User: The target is bacterial precorrin-2 dehydrogenase.

Target sequence: MTFLPIAINIEGKKILIIGGGKVAFQKANILSLYTRNITFLALEFIPEIQTHFSDCVFLKRAYKKCYLKKFFLVYACTNDNTLNQQIAADAKKLSILVNVCDSPEFCDFISPAIYKKKNVSIAVTTNGTSAKQSVFLRNTIKEFLENAGF

Starting minibinder: GSTVSPEAMQQRYQALQEAVARKGELTEDDVFALLIEYEPRDISQKNMARFYRFYEETAGGDPEAPYRQEDADALKRELERLLAEDEAAAQQ

Structure prediction before any mutation:
Amino acid sequence: MTFLPIAINIEGKKILIIGGGKVAFQKANILSLYTRNITFLALEFIPEIQTHFSDCVFLKRAYKKCYLKKFFLVYACTNDNTLNQQIAADAKKLSILVNVCDSPEFCDFISPAIYKKKNVSIAVTTNGTSAKQSVFLRNTIKEFLENAGF
Amino acid sequence: GSTVSPEAMQQRYQALQEAVARKGELTEDDVFALLIEYEPRDISQKNMARFYRFYEETAGGDPEAPYRQEDADALKRELERLLAEDEAAAQQ
């Protein structure tokens, strides 16, 4: 499996995060560097999501395939791995790009570790093999650049 | 900004009619799925978020329950109010 690093234009595109827990919050935090056009779908949401993303659309429902149709990107971030794999299968049938949290084998795209400053984005990915290494390298690059006056 | 196209309006109407023909009545989930698929293009993200919160407070609940006309009327009025708000803001 090979993930090509690209920059994709998401202006005016709707993004769906399925899940209301800490992983969904982490994905939303990364996305929020670029867009607030985020929709959350879950039966319950942790307080951090509700307070930090109160301006976003909240769909307080169980997942159904028909909810996917208007979204450009989908993140399957529930605690139920079987459900996450079903979401990925449904998204593929609808030609919608899907990320399955912690399951690169089901992903059409992965979430990099990102350092963003103004118009510059530095994204670190390990081809889905180590989120920890991606974060370490991103933090190292960030520290170096800030010490150099970036 | 763009408005909802005539083709999109026709597709929404036909999907609604097919649901009624198949089931005999609309459920809350049928309407919700159509709201997701056919939401207005010219509504601001802020006001679409407010609309879905209003939806949950008014009609949200049992997705298998029959959809009620008074909820439909309240949702229509709220959506019209929010669209008018966005239109007024765009003219400033």
């Amino acid at each position: 499996m090979t993930f090509l690093p690209i920059a994709i234009n998401i202006e005016g595109k709707k993004i769906l995060i399925i899940g209301g827990g800490k992983v969904a919050f982490q994905k939303a935090n990364i996305l929020s560097l670029y867009t607030r056009n985020i929709t959350f779908l879950a039966l319950e949401f942790i307080p951090e999501i509700q307070t930090h993303f109160s301006d976003c659309v909240f769909l307080k429902r169980a997942y159904k395939k028909c909810y996917l149709k208007k979204f450009f990107l989908v993140y399957a971030c529930t605690n139920d791995n079987t459900l996450n794999q079903q979401i990925a299968a449904d998204a593929k049938k609808l030609s919608i790009l899907v990320n399955v949290c912690d399951s690169p084998e089901f992903c059409d795209f992965i979430s990099p570790a990102i350092y963003k400053k103004k118009n510059v984005s530095i994204a670190v990915t390990t081809n889905g093999t180590s989120a920890k290494q991606s974060v370490f390298l991103r933090n190292t690059i960030k520290e170096f650049l800030e010490n150099a006056g970036f | 900004g763009s408005t909802v196209s005539p083709e999109a309006m026709q597709q929404r109407y036909q999907a609604l009619q097919e649901a009624v023909a198949r089931k005999g009545e609309l459920t809350e989930d049928d309407v919700f799925a159509l709201l997701i698929e056919y939401e207005p293009r010219d509504i601001s993200q802020k006001n679409m978020a407010r609309f879905y919160r209003f939806y949950e407070e008014t009609a949200g609940g049992d997705p298998e329950a029959p959809y009620r006309q008074e909820d439909a009327d309240a949702l229509k009025r709220e959506l019209e109010r929010l669209l008018a708000e966005d239109e007024a803001a765009a003219q400033q």

Expert: All structures and effects described here come from computer models, and none has been checked by experiment.

User: What happens with binder mutations Glu28 to Asn, Asp29 to Ala and Glu56 to Gln?

Expert: Both Glu28 and Asp29 form salt bridges with target Arg61. Asp29 also binds target Lys64 and Tyr67, while Glu56 grazes target Lys60 and Arg61. Predicted affinity is lower, with no reliable pose. Removing three acids beside basic residues may be too costly. The parent sequence stays, as it does unless a mutant improves on it.

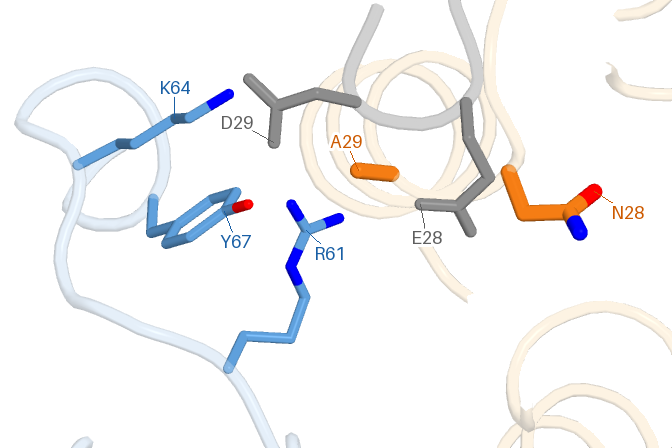
Glu28 to Asn and Asp29 to Ala near target Arg61, Lys64 and Tyr67, with old side chains gray, new ones orange and target residues blue. Throughout, dashed lines are the polar contacts of just the one model drawn; the text follows the consensus of the predictions, so the two can differ.

User: And Glu56 to Gln with Pro63 to Asn?

Expert: Both original residues only brush the target, around Arg61. The pair is predicted to be deleterious. The binder's placement becomes uncertain, which those faint contacts don't explain.

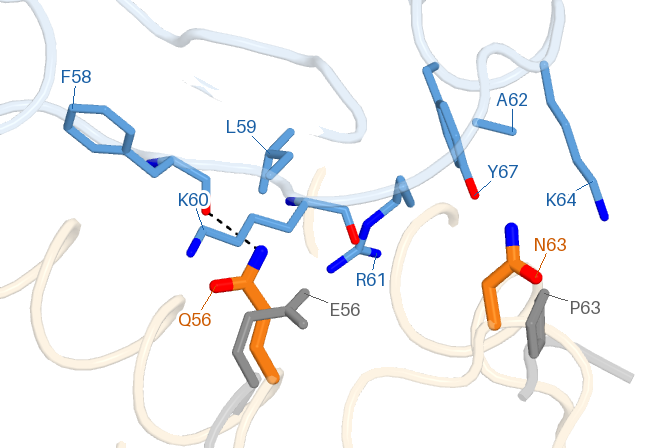
Glu56 to Gln and Pro63 to Asn near target Lys60, Arg61 and Tyr67.

User: What about Arg12 to Phe and Ile36 to Met?

Expert: Arg12 has no stable target contact; Ile36, in the binder's second helix, rests on target Leu59 and Tyr67. Predicted affinity is higher, and this becomes the parent sequence. Met36 keeps both partners and adds target Lys70 and Phe71. Its longer, flexible chain may fill this hydrophobic patch better, though Phe12 could contribute indirectly.

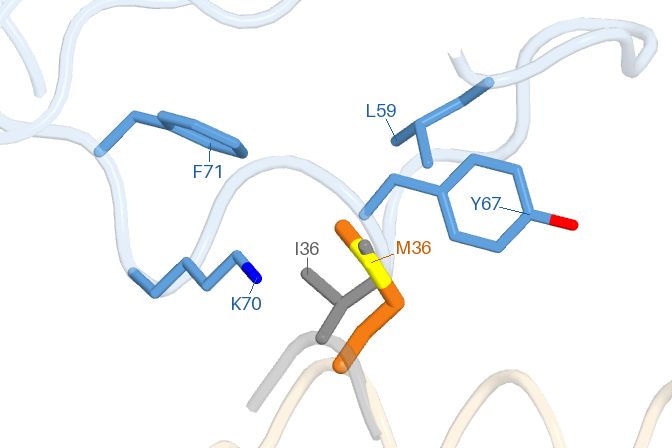
Ile36 to Met with target Leu59, Tyr67, Lys70 and Phe71.

User: Phe32 to Met and Glu56 to Asp?

Expert: Phe32, in the second helix, lies against target Leu59, Arg61 and Tyr67; Glu56, in the third, skims target Lys60. This mutant has lower predicted affinity and no dependable pose. Methionine may fit less snugly, or the shorter acid may be responsible.

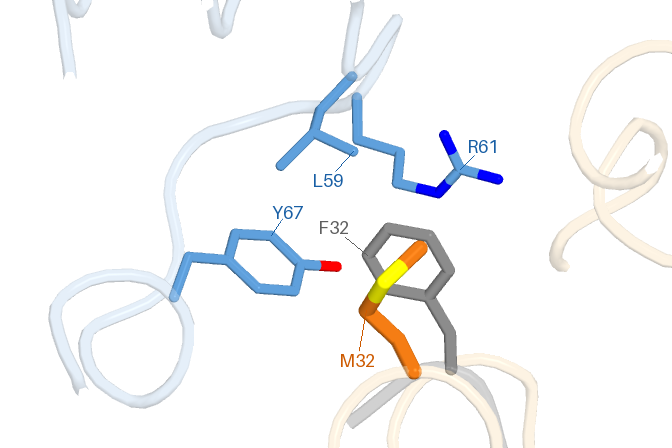
Phe32 to Met with target Leu59, Arg61 and Tyr67.

User: How about Met36 to Asp with Ala49 to Tyr?

Expert: Met36 covers the target's hydrophobic patch, and Ala49 sits against target Cys56 and Val57. Predicted affinity is much lower, and the pose is unresolved. Burying a charge and crowding a bulky ring into alanine's space are both plausible causes.

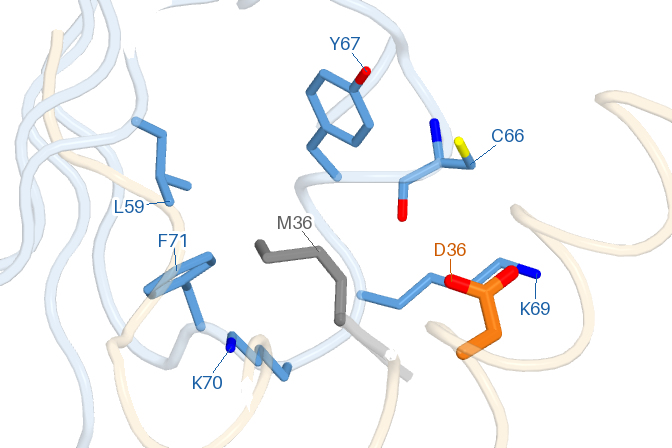
Met36 to Asp, overlaid on the parent's pose, near target Leu59, Tyr67 and Phe71.

User: Asp29 to Pro, Phe32 to His and Gln45 to Glu?

Expert: Asp29 and Phe32 both engage target Arg61 and Tyr67. Gln45 touches target Asn37 and hydrogen-bonds to the backbone of target Ile38. The trio is predicted to be strongly deleterious, leaving no credible pose. Proline can disrupt a helix, histidine is more polar than phenylalanine, and glutamate lacks glutamine's hydrogen-bond donor, so any could matter.

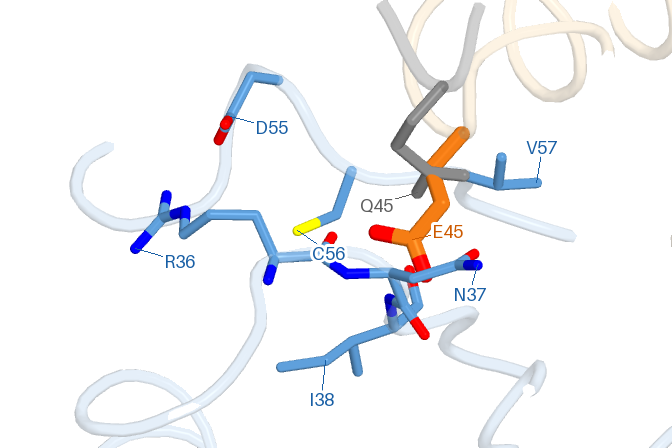
Gln45 to Glu, overlaid on the parent's pose, near target Arg36, Asn37 and Ile38.

User: What do Phe32 to Gln and Glu56 to Ala do?

Expert: Phe32 still leans on target Leu59, Arg61 and Tyr67, with Glu56 just reaching target Lys60. Here predicted affinity is far lower, without a trustworthy pose. A polar amide probably suits the Leu59 and Tyr67 surface poorly, although Ala56 may share the blame.

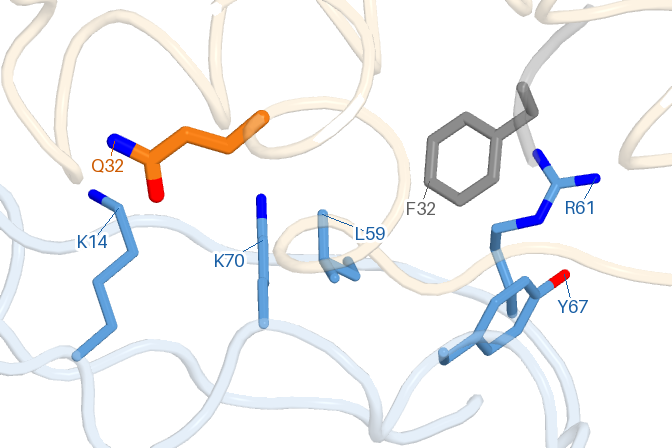
Phe32 to Gln, overlaid on the parent's pose, near target Leu59, Arg61 and Tyr67.

User: Lys46 to Gln and Tyr55 to Glu?

Expert: These third-helix residues lightly touch target Asp55 and Arg61, respectively. The mutations are predicted to be deleterious. Binder Glu55 gains a salt bridge to target Arg61, but binder Glu28 loses its own, so the new bridge may merely replace another.

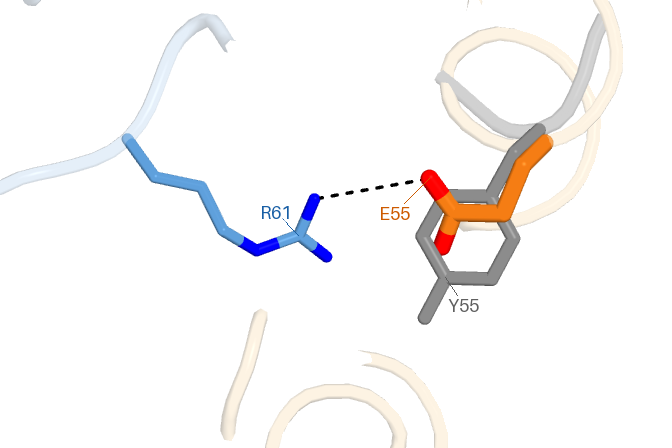
Tyr55 to Glu with target Arg61.

User: What about Phe32 to Leu, Glu56 to Gln and Gly61 to Gln?

Expert: Phe32 meets target Leu59, Arg61 and Tyr67, Glu56 grazes target Lys60, and binder Gly61, in a loop, has no lasting contact. Predicted affinity is higher, making this the parent sequence. Leu32 keeps only target Arg61, but Gln56 hydrogen-bonds to the backbone of target Phe58 and Lys60 and packs against target Leu59. Binder Gly60 also gains a backbone hydrogen bond with target Arg61. An amide can both donate and accept hydrogen bonds, which suits a strand edge, yet Gln56 appeared in two earlier losses, so context seems important.

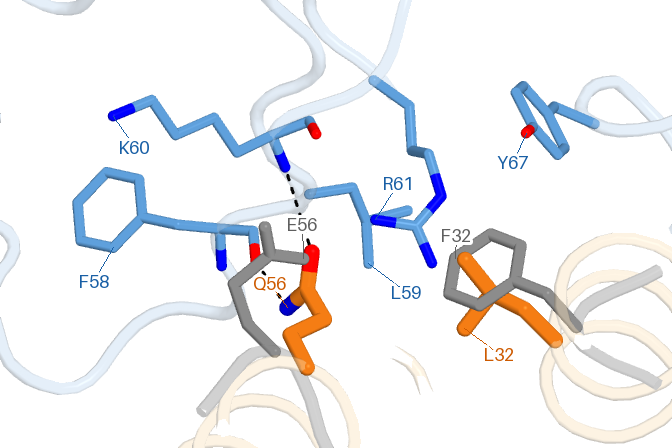
Phe32 to Leu and Glu56 to Gln with target Phe58, Leu59, Lys60 and Arg61.

User: Now Asp29 to Ala with Pro63 to Asn?

Expert: Asp29 pairs with target Arg61 and Lys64 and hydrogen-bonds to target Tyr67; Pro63, in a loop, rests on target Arg61. The combination is predicted to be beneficial and is carried forward. Ala29 packs against target Lys64 and Tyr67, while Asn63 hydrogen-bonds to Tyr67 and the backbone of target Ala62. Binder Leu32 now reaches target Leu59 and Tyr67. Each mutation featured in an earlier loss; together, alanine may make room for asparagine to take over the bond to Tyr67.

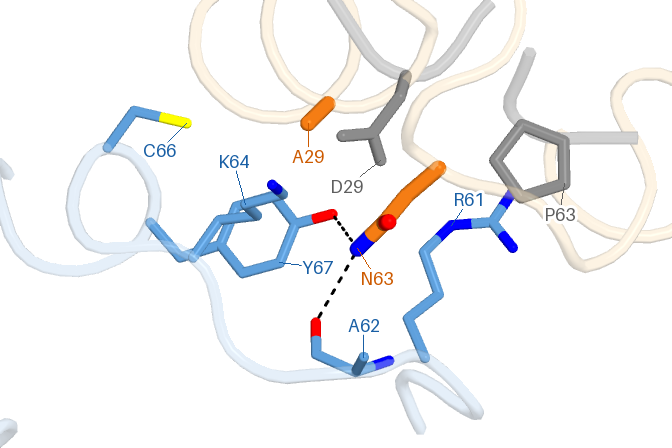
Asp29 to Ala and Pro63 to Asn with target Ala62, Lys64 and Tyr67.

User: Met36 to Val and Gln61 to Gly?

Expert: Met36 contacts target Tyr67 and Phe71, and binder Gln61 leans on target Lys60. Predicted affinity is lower. Val36 keeps Phe71 and gains a backbone hydrogen bond with target Lys14 but loses Tyr67, perhaps being too short. Binder Glu37 also loses its salt bridge to target Lys69.

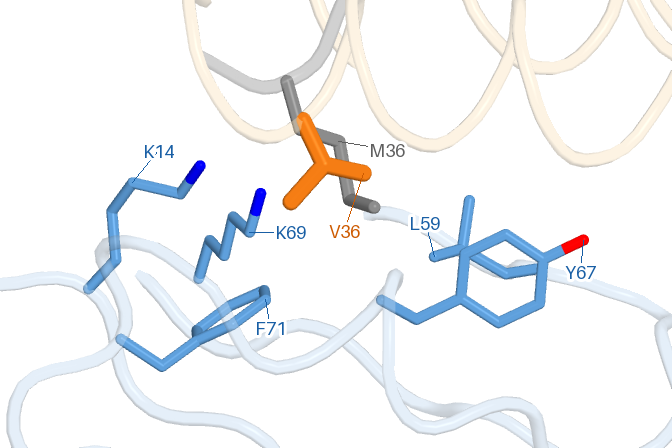
Met36 to Val with target Lys14, Tyr67, Lys69 and Phe71.

User: And Pro6 to Asp with Asp30 to Glu?

Expert: Neither residue consistently touches the target. With higher predicted affinity, this mutant becomes the parent sequence. Glu30 only brushes target Cys66 and Asp6 stays clear, so the contacts don't explain the gain.

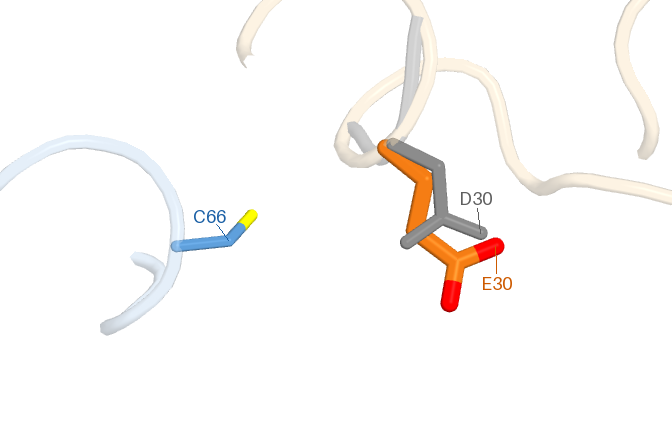
Asp30 to Glu with target Cys66.

User: Met9 to Phe, Val20 to Leu and Lys46 to Arg?

Expert: Met9 and Val20, in the first helix, make no stable target contact; Lys46 skims target Asp55. These are predicted to be highly deleterious, and no clear pose emerges. An effect on the binder's own fold is possible.

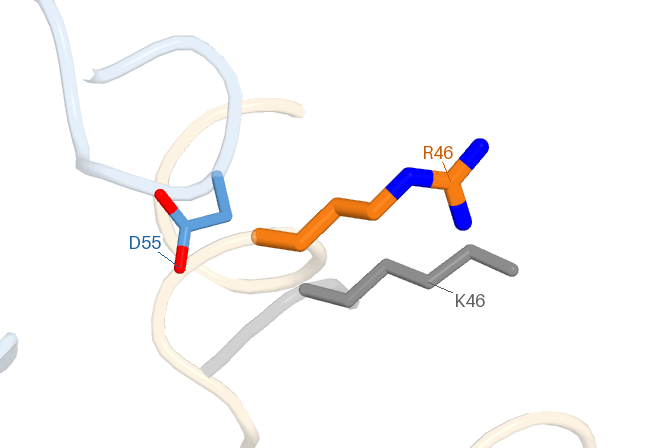
Lys46 to Arg, overlaid on the parent's pose, near target Asp55.

User: What if Thr3 to Ser accompanies Met9 to Phe and Lys46 to Arg?

Expert: Thr3, like Met9, lacks a steady target contact, and Lys46 grazes target Asp55. This set is predicted to be neutral, so the parent sequence stays. Arg46 keeps that light touch, and both it and Phe9 seem tolerated.

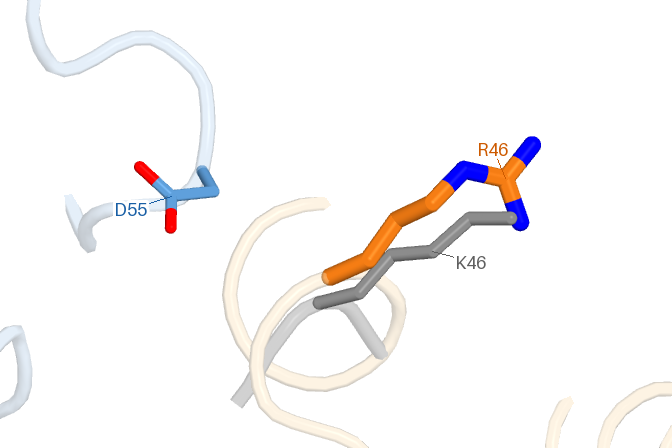
Lys46 to Arg near target Asp55.

User: And just Val20 to Leu with Lys46 to Arg?

Expert: Again, only Lys46 reaches the target, at Asp55. Predicted affinity is much lower. Binder Gly60 and Asn63 lose hydrogen bonds to target Arg61 and Ala62. Leu20, shared by both large losses in this series, is the likely cause, perhaps by shifting the binder's helices.

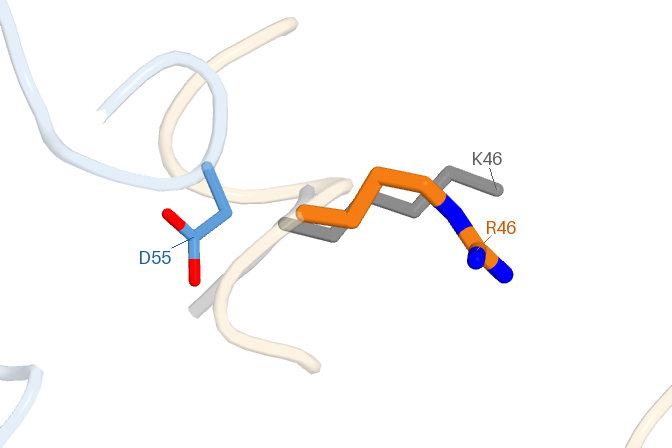
Lys46 to Arg beside target Asp55.

User: Leu32 to Tyr, Gln56 to Ser and Gln61 to Phe?

Expert: Leu32 sits on target Leu59 and Tyr67, Gln56 bonds to the backbone of target Phe58 and Lys60, and binder Gln61 brushes target Arg61. The mutant is predicted to be strongly deleterious, with its placement uncertain. Serine is probably too short for those bonds, and the new rings may fit badly.

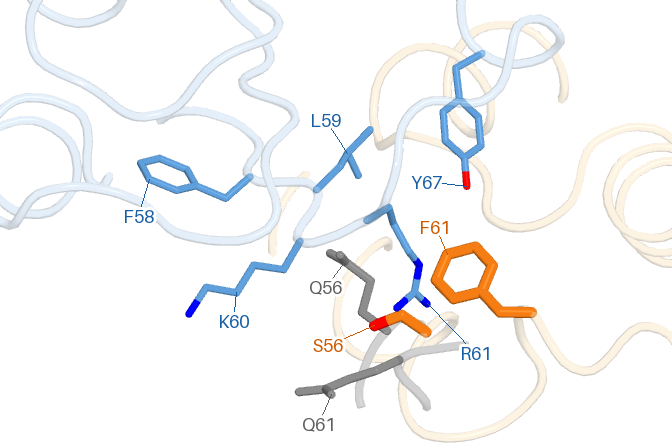
Gln56 to Ser and Gln61 to Phe, overlaid on the parent's pose, near target Phe58, Lys60 and Arg61.

User: How do Glu37 to Arg and Gln45 to Arg fare?

Expert: Glu37 forms a salt bridge with target Lys69 and touches target Lys70; Gln45 hydrogen-bonds to the backbone of target Arg36 and Asp55. Predicted affinity is far lower, with no reliable pose. This basic surface likely repels the arginines.

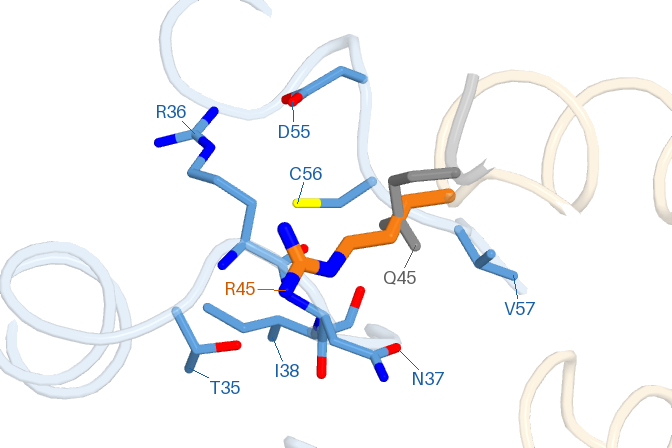
Gln45 to Arg, overlaid on the parent's pose, near target Arg36 and Asp55.

User: Ala29 to Leu and Asn63 to His?

Expert: Both residues nestle against target Lys64 and Tyr67, with Asn63 hydrogen-bonding to Tyr67 and the backbone of target Ala62. The pair is predicted to be very deleterious, and the pose is undetermined. Two larger side chains may overcrowd this corner.

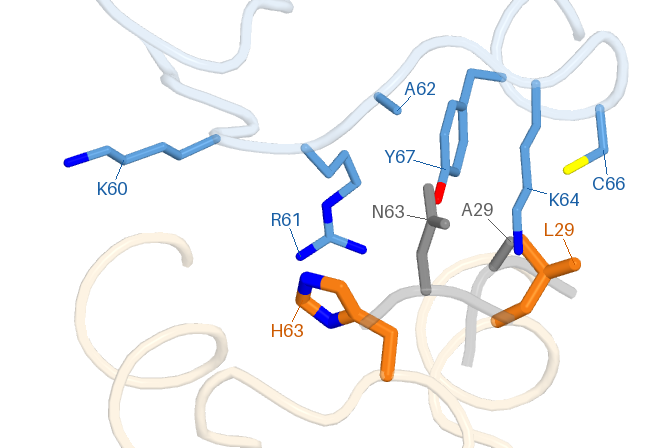
Ala29 to Leu and Asn63 to His, overlaid on the parent's pose, near target Ala62, Lys64 and Tyr67.

User: Which design is best overall, and what does this target want?

Expert: The parent sequence that gained Asp6 and Glu30 is best, with a confidently modelled interface and much higher predicted affinity than the start.

Final sequence: GSTVSDEAMQQFYQALQEAVARKGELTEAEVLALLMEYEPRDISQKNMARFYRFYQETAGQDNEAPYRQEDADALKRELERLLAEDEAAAQQ

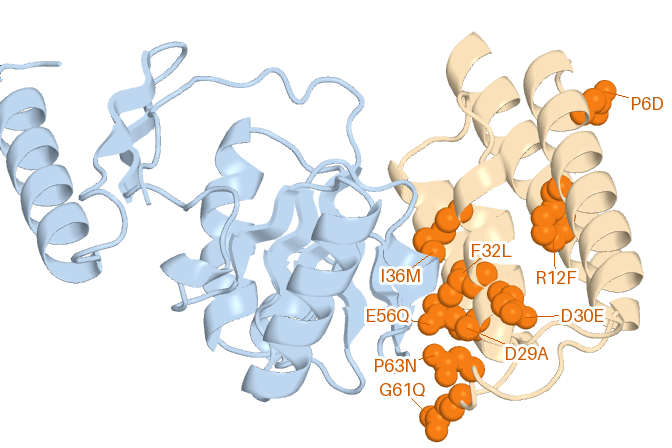
The final complex, with the target pale blue, the binder pale orange and side chains that differ from the start as orange spheres.

The predictions favor a hydrophobic center, with binder Leu32 and Met36 covering target Leu59, Tyr67 and Phe71, and binder Ala49 and Tyr52 against target Val57. Around it, they favor amides at binder positions 45, 56 and 63 that hydrogen-bond to the target's backbone, with a small Ala29 accompanying Asn63. Binder acids Glu37, Glu39 and Glu64 pair with target Lys69, Lys14 and Lys64, respectively.

They disfavor polar residues at binder positions 32 and 36, added bulk at 29 and 49, arginines at 37 and 45, and leucine at 20. Since every mutant combines mutations, these single-position preferences remain inferences.